The target was an outer membrane protein beta-barrel domain-containing protein.

Target sequence: MNLRSSFFLPLVLALTCATLQAQARLAIYGTVGGESVAHQSWTTAGTLGAYVGVSGAGPISLAIDGRADLSSNIKSGLFGPRLAIHPPVFPIKPYIELLIGGSGVKNGSTSFAARYVLGADTTILPRVDWRILDFSDGLNDIAGSHPKTLSTGLVLRF

Starting nanobody, numbered sequentially along its chain: QVQLVESGGGSVQAGGSLRLSCAASGRTFSIKFMAWFRQAPGKERENVAVIDWPDGKAYYAESVKGRFTISRDNAKNTVYLQMNSLKPEDTAVYYCAAIESYFSQPANPLDYDYWGQGTQVTVSS

Predicted structure:
């Protein structure tokens, strides 16, 4: 075995371990709440999504999140990094996300969307979290507006 | 997958010391946190101390900080709770628990995957 081939095996093993960890660290969530578009009154909106764990160090976890926002006016599909804090002595798990993807008005074209998310979860049953609050806001205009959402719901962890 | 067995409980006079042990067996490489909880009669189970299993970093509830020390022995797959300056208020059943998930909340007993059977600690005045 030459010296270069002995480095390839550890690299392959590391990549396979990372992908297996990601598959074993899945959460699925659904939330309901409101959406505000173009400084107007809030309307009902729903969100479905999932996140998969990538890494963790102490009370901090990193994941990739994907979500679909569903309202009567706007549809979106977004994904990006999620950073969460799991304080060892407090029951609240705050998180932030930066998400990119596509968004558009109903029956309209889809354009690039970037959003940030602030939220908090708490465990209420084994492998079930209450998503107490999930707030998101646009980092760019979609159809001349900065859509905002505020929602609550449940997370199932596997 | 993971089994936890506590030992070291008993009776002691106030101001005394006890050392609890929790031996882990099975798929211990998957553990992220281990912790001690306690439950006094008529009260909810509460977190006492948490240890980050890979790094050995320790975290404590305010009520025991400075008196209790959580530690680990990787060679024996065992976590310890050294309890000093014991008070009658420390009387409880002490439970060892473990978490496998990055997404779990270590302070919340509902989020622990594995539990031991508990060991009684009684502190008399």

All structures and binding outcomes here were computed from models of the complex, not measured.

The first variant changed the binder's Asp111 to Leu in CDR3. The aspartate had formed a salt bridge with target Arg157 and a hydrogen bond to target Thr123. In silico, the substitution lowered affinity sharply, and the starting design remained the template, the design on which further variants were built. No reliable binding pose emerged. Leucine can make neither polar interaction, which probably explained the loss.

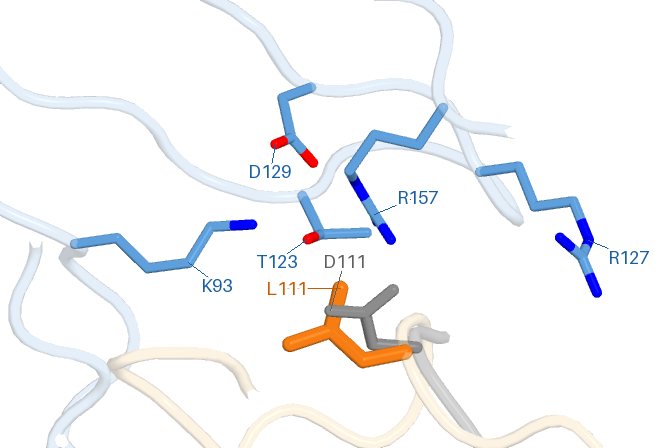
Asp111 to Leu, overlaid on the template's pose near target Thr123 and Arg157, with the old side chain gray, the new one orange and target residues blue. The close-ups each come from a single predicted structure, whose polar contacts are dashed; the description keeps to bonds found in a majority of the models.

Next, Ala107 to Thr was paired with Leu110 to Gly. Ala107 had rested against target Val89 and Phe90 and shared a backbone hydrogen bond with target Pro88, while Leu110 lay against target Ile124. Versus the template, the pair was predicted to bind far worse. The variant could not be placed with confidence. Branched threonine may have crowded a snug site, or glycine may have given up a useful hydrophobic contact.

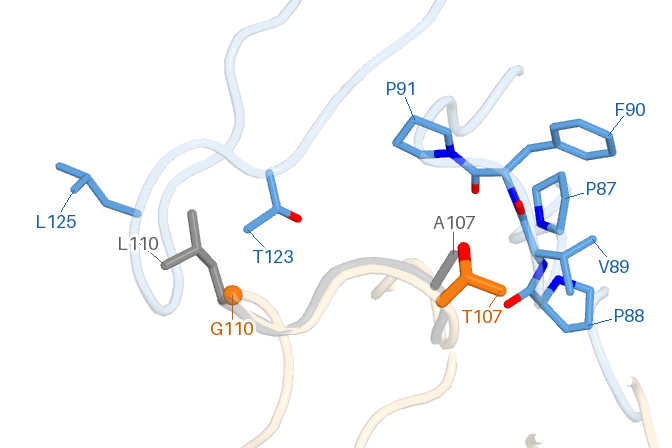
Ala107 to Thr and Leu110 to Gly, overlaid on the template's pose near target Pro88, Val89, Phe90 and Thr123.

Tyr59 to Phe, Glu100 to Ile and Asp113 to Pro came together. Tyr59, in CDR2, had touched target Pro88, the backbone of Glu100 had hydrogen-bonded to target Arg25, and Asp113 had formed a salt bridge with target Arg127. As far as predicted binding went, the set was detrimental. The pose was uncertain, but removing acidic groups near target arginines and restricting the backbone with proline were both plausible costs.

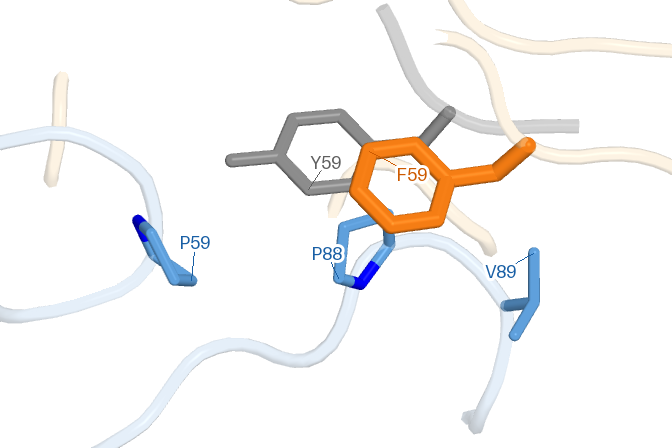
Tyr59 to Phe beside target Pro59, Pro88 and Val89.

Another variant combined Tyr102 to Leu, Ala107 to Pro and Leu110 to Phe. Tyr102 had contacted target Arg25 and Gly56, with a backbone hydrogen bond to target His86. Ala107 had adjoined the target's Pro88 loop, and Leu110 its Ile124. The models marked this as probably a much worse binder and gave no dependable pose. Proline lacks a backbone amide hydrogen and phenylalanine needs more room than leucine, so either could have disturbed the fit.

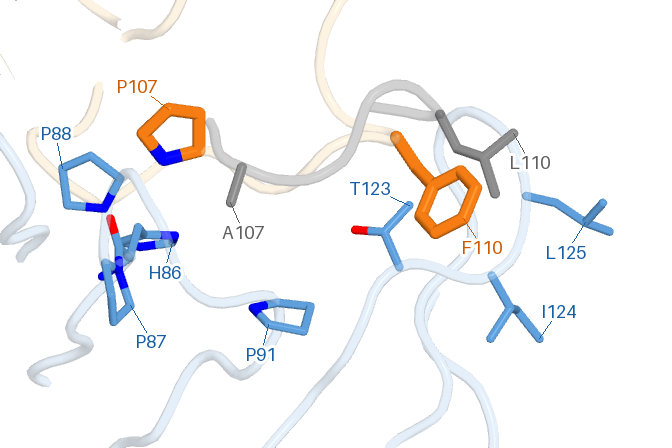
Leu110 to Phe and Ala107 to Pro, overlaid on the template's pose near target Pro88, Pro91 and Ile124.

Glu100 to Asp was then tried alone, shortening a residue whose backbone had bonded to target Arg25. In silico, affinity was about unchanged, and the template was kept. Asp100 made no consistent contact with the target, suggesting that the original hydrogen bond contributed little.

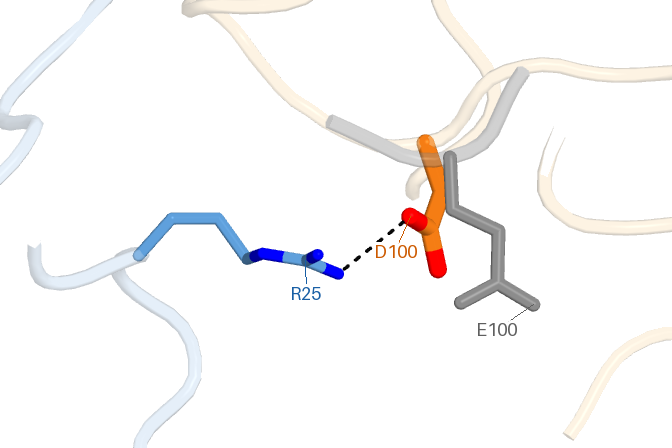
Glu100 to Asp near target Arg25.

Glu100 to Asp returned alongside Phe103 to Glu and Ser104 to Gly. Phe103 had sat among the target's Arg25, Tyr51, Gly53, His86 and Arg157, and the backbone of Ser104 had bonded to that same histidine. Versus the template, this variant was predicted to bind better, and it became the new template.

Glu103 formed a salt bridge with target Arg82 and hydrogen bonds to target Tyr51 and Ser61. Asp100 now paired with target Arg25, and Gly104 kept the backbone bond. A carboxylate seemed to suit this basic, polar patch better than a phenyl ring, although the flexibility of glycine may also have helped.

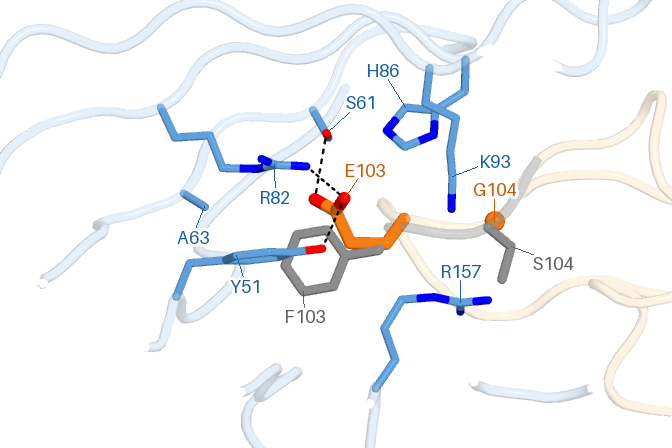
Phe103 to Glu and Ser104 to Gly among target Tyr51, Ser61, Arg82 and His86.

Phe33 to Arg, in CDR1, was combined with Glu103 to Leu. Phe33 had only grazed target Gly58 and Pro59, whereas Glu103 held the polar links to target Tyr51, Ser61 and Arg82. For modelled binding, the pair was strongly detrimental. No trustworthy pose was found. Leucine could not have kept those side-chain links, and arginine added positive charge against an already basic site, so both may have hurt.

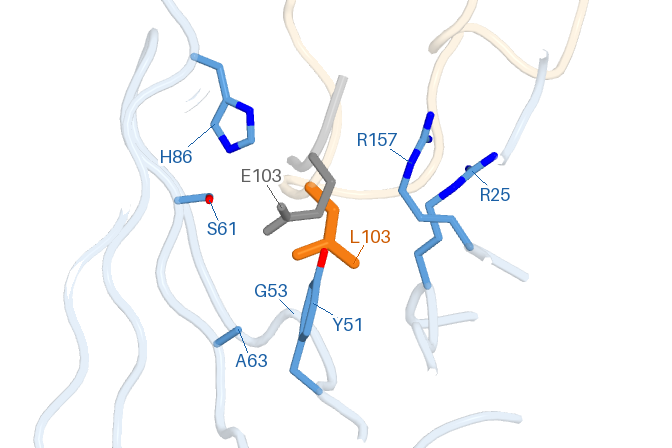
Glu103 to Leu near target Tyr51, Ser61, His86 and Arg157.

The next variant carried Arg27 to Ala, Glu103 to Ile and Gly104 to Asn. Arg27 had made no lasting contact, Glu103 had paired with target Arg82, and Gly104 had bonded to target His86. By prediction, this was probably a worse binder. Ile103 lay against target Arg25, Tyr51 and Arg157, and Asn104 gained a hydrogen bond to the last of these. However, the glutamate's polar network was gone, as was the backbone bond from Ala107 to target Pro88, and the new contacts apparently did not compensate.

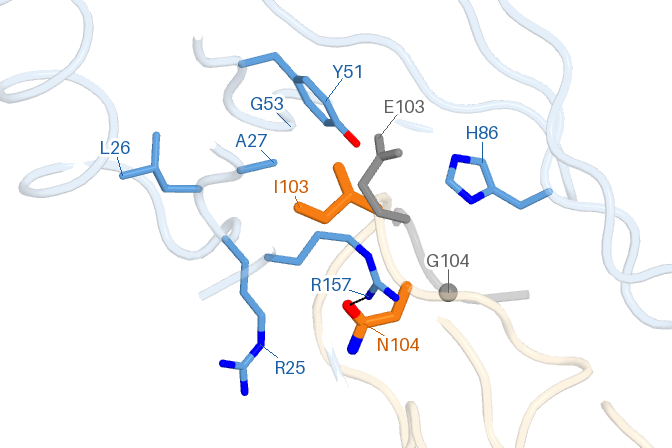
Glu103 to Ile and Gly104 to Asn near target Arg25, Tyr51, His86 and Arg157.

Ser101 to Tyr, Tyr102 to Ser and Gly104 to Lys followed. Ser101 had brushed target Arg25, Tyr102 had covered target Ser55 and Gly56, and Gly104 had bonded to target His86. In silico, the substitutions lowered affinity. Tyr101 gained packing against target Arg25, but Ser102 kept only a backbone bond, and Lys104 sat close to target Arg127. Lost packing and repulsion between positive charges were both likely contributors.

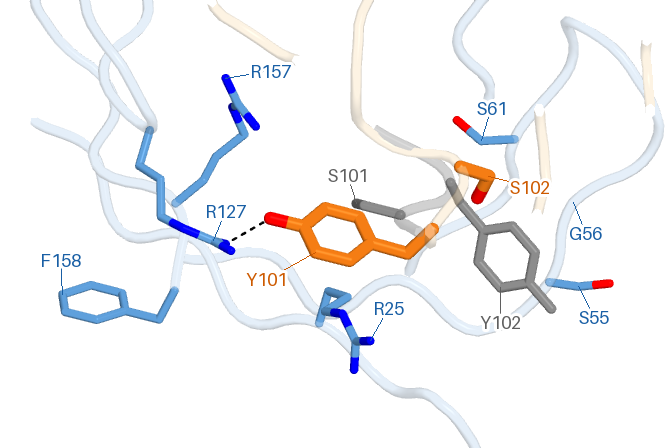
Tyr102 to Ser and Ser101 to Tyr near target Arg25, Ser55 and Gly56.

Asp52 to Gln and Tyr59 to Val, both in CDR2, were joined by Gln105 to Tyr. Asp52 had lightly touched target Gly58 and Pro59, and Tyr59 had leaned on target Pro88. Gln105 had contacted target His86, Pro91 and Lys93 and bonded to the backbone of target Phe90. Versus the template, predicted binding was far worse. Without a credible pose the cause stayed unclear, though valine may have been too short or tyrosine too bulky.

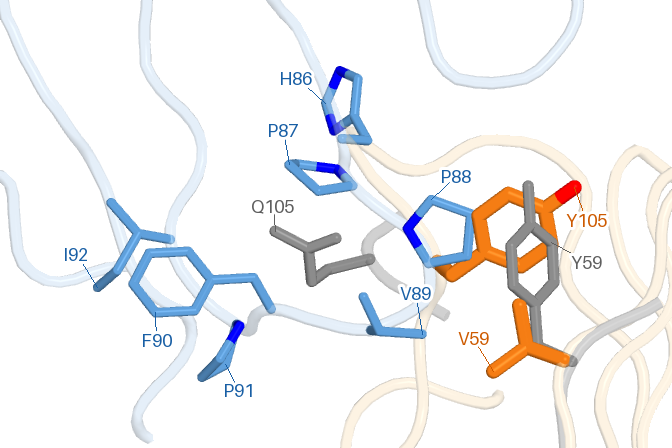
Gln105 to Tyr and Tyr59 to Val, overlaid on the template's pose along target His86 through Ile92.

Ser101 to Trp was tested alone, at a position that had only skimmed target Arg25. As far as computed binding went, it was beneficial, and it entered the template. Trp101 packed against target Arg25 and Arg157, plausibly because a broad, electron-rich ring suits arginine side chains. Nearby, Tyr102 gained contacts with target Gly53 and Val54, although Glu103 and Ala107 each lost a backbone hydrogen bond.

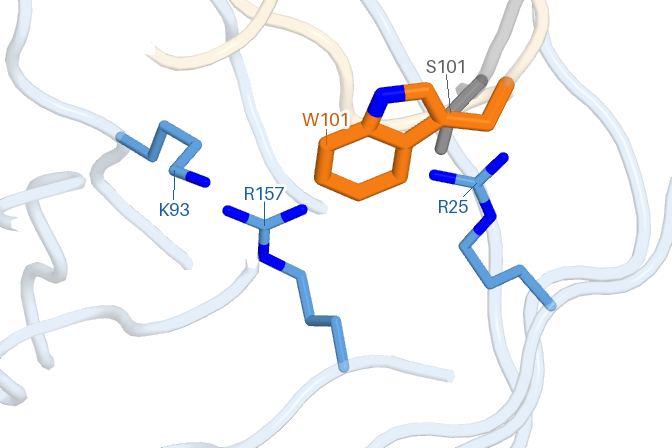
Ser101 to Trp near target Arg25, Lys93 and Arg157.

Tyr102 to Leu was then paired with Ala107 to Ser. Tyr102 had lain along the target strand from Gly53 through Ser55, and Ala107 against target Pro88, Val89 and Phe90. The result was modelled as probably a worse binder. Leu102 preserved the strand contacts, whereas Ser107 bonded to the backbone of target Pro88 but lost touch with the valine and phenylalanine. A hydroxyl may have suited that hydrophobic spot poorly.

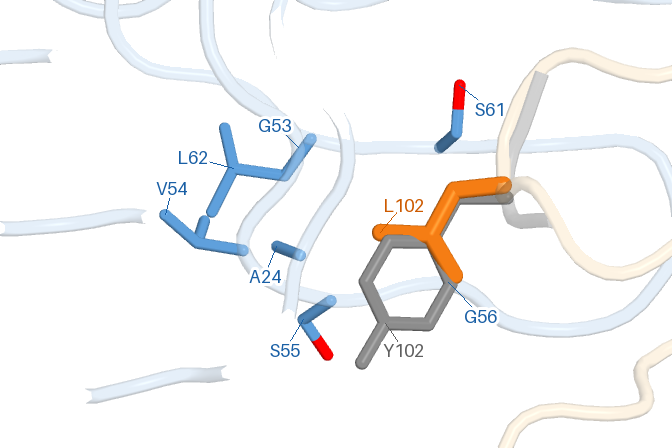
Tyr102 to Leu along target Gly53, Val54 and Ser55.

In CDR1, Ser30 to Thr accompanied Phe33 to Leu. Ser30 had no stable contact, and Phe33 only just reached target Gly58. In silico, affinity fell steeply. Thr30 grazed target Arg25, Leu33 made no steady contact, and the pose shifted, moving binder Tyr59 from target Pro88 to target Gly58. The ring at position 33 may have helped orient the binder despite touching so little.

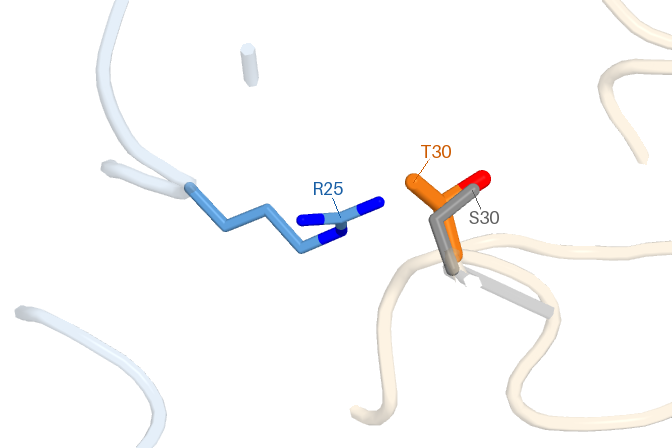
Ser30 to Thr near target Arg25, with the template overlaid on the variant's pose.

Tyr59 to Trp enlarged the ring that rested on target Pro88. Versus the template, it was predicted to bind about equally well, and the template stayed. Trp59 met the same proline, suggesting that either ring could serve.

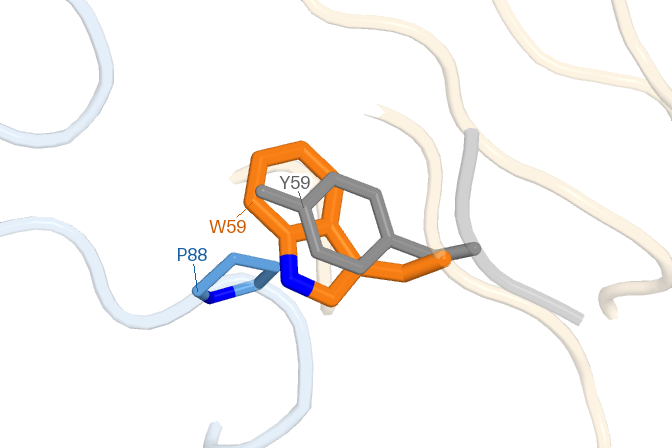
Tyr59 to Trp beside target Pro88.

Phe33 to Trp came with Gln105 to Ser. Phe33 had skimmed target Gly58, while Gln105 had touched target His86, Pro87, Pro91 and Lys93 and bonded to the target backbone at Phe90 and Ile92. For predicted binding, the pair was beneficial, and both were carried forward.

Trp33 reached target Gly58 and Pro88, spanning separate loops, while Ser105 retained only the contact with target Lys93. Glu103 also regained its backbone bond to that lysine. The larger ring may have filled a gap, and the smaller serine may have let CDR3 settle, but their effects were not separated.

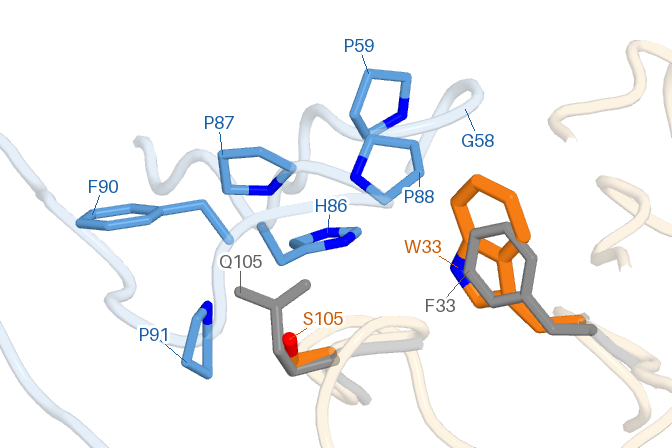
Gln105 to Ser and Phe33 to Trp near target Gly58, His86, Pro88 and Pro91.

Tyr59 to Trp and Tyr102 to Leu were revisited together with Trp101 to Ser. Tyr59 had rested on target Pro88, Tyr102 on target Ala24 and Gly53 through Gly56, and Trp101 on target Arg25 and Arg157. The models indicated a probably better binder, which became the template.

Trp59 kept the proline contact, Leu102 met target Arg25, Gly53 and Ser55, and Ser101 hardly touched the target. Glu103 traded its hydrogen bond to target Tyr51 for one to target Ser61 and gained packing on target Arg157. The contacts did not fully explain the gain, but the value of Trp101 seemed to depend on its neighbours.

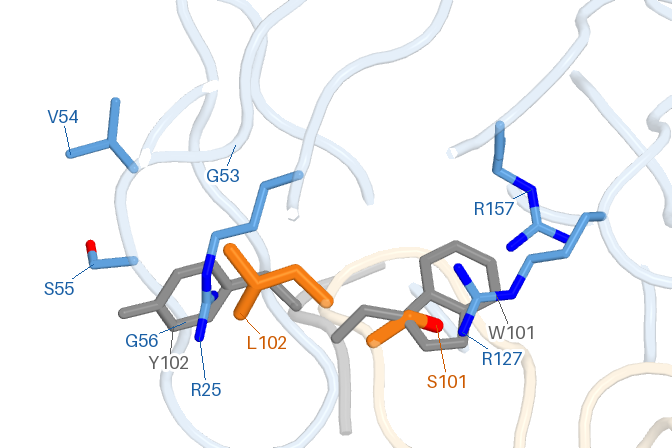
Tyr102 to Leu and Trp101 to Ser near target Arg25, Gly53, Ser55 and Arg157.

Glu103 to Asp, Ser105 to Ala and Leu110 to Met were introduced together. Glu103 had bonded to target Ser61 and Arg82, Ser105 had touched target Lys93, and Leu110 had touched target Ile124. In silico, these substitutions lowered affinity. Ala105 kept its contact and Met110 additionally reached target Leu125. Asp103 bonded to target Tyr51 but lost the serine and arginine partners, suggesting that the same charge on a shorter side chain was not enough.

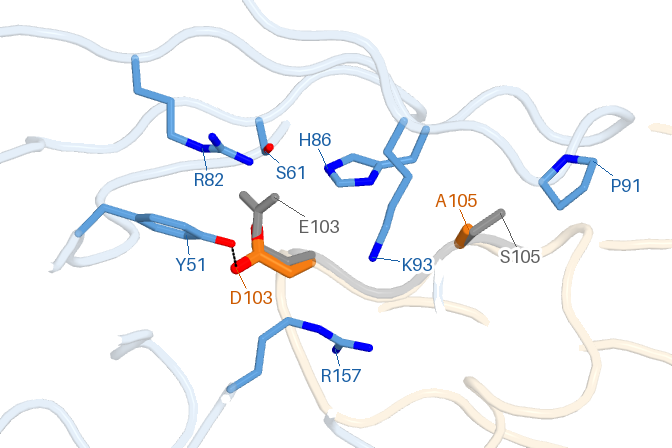
Glu103 to Asp and Ser105 to Ala near target Tyr51, Ser61, Arg82 and Lys93.

Leu110 to Met was also combined with Lys32 to Thr and Pro106 to Val. Leu110 had lain against target Ile124, Lys32 had no regular partner, and Pro106 had nestled against target His86 and Pro88. Versus the template, this variant was predicted to bind far worse. Met110 again reached target Leu125, but Val106 lost the histidine contact, and binder Ala107 and Asn108 both left target Pro91. The rigid proline may have been holding CDR3 in shape.

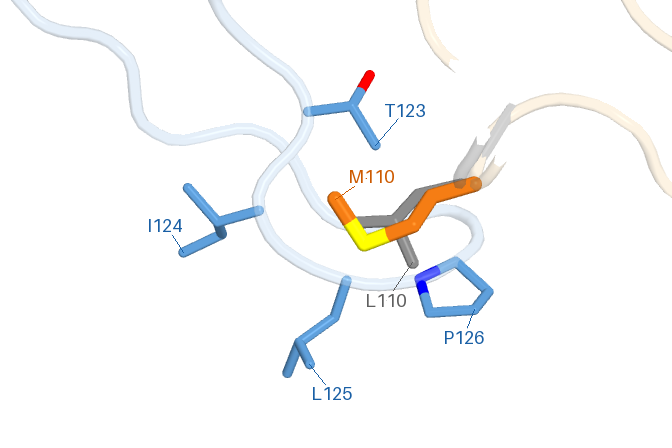
Leu110 to Met near target Thr123, Ile124, Leu125 and Pro126.

The best design overall carried Phe33 to Trp, Tyr59 to Trp, Glu100 to Asp, Tyr102 to Leu, Phe103 to Glu, Ser104 to Gly and Gln105 to Ser. It had a confidently modelled interface and was predicted to bind far better than the starting nanobody.

Final sequence: QVQLVESGGGSVQAGGSLRLSCAASGRTFSIKWMAWFRQAPGKERENVAVIDWPDGKAWYAESVKGRFTISRDNAKNTVYLQMNSLKPEDTAVYYCAAIDSLEGSPANPLDYDYWGQGTQVTVSS

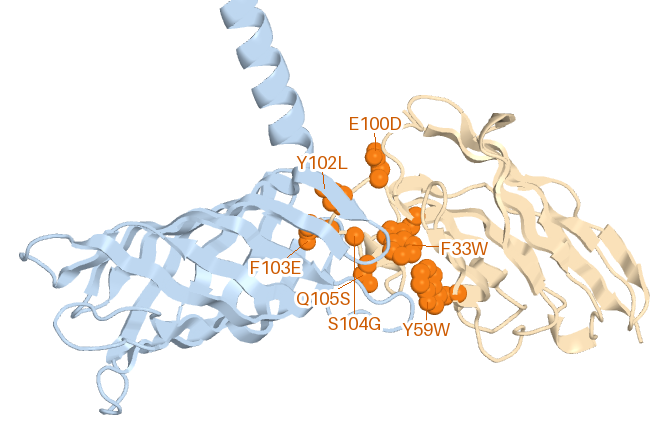
The final complex, with the target pale blue, the binder pale orange and side chains that differ from the start as orange spheres.

Against this target, the predictions favored an acidic CDR3 matched to arginines: binder Glu103 with target Arg82, Asp111 with target Arg157, and Asp113 with target Arg127. Around the target's Pro88 loop, they favored aromatic rings at binder positions 33 and 59, proline at 106 and alanine at 107. Leucine or tyrosine at 102 covered the target strand around Ser55, leucine at 110 met target Ile124, and small residues sat well at 104 and 105.

The clearest thing to avoid was trading Asp111 for hydrophobic leucine. The predictions also disfavored variants with a shorter or nonpolar side chain at 103, lysine at 104, no ring at 33, or replacements at 106, 107 or 110, though each of those was tried only alongside other substitutions.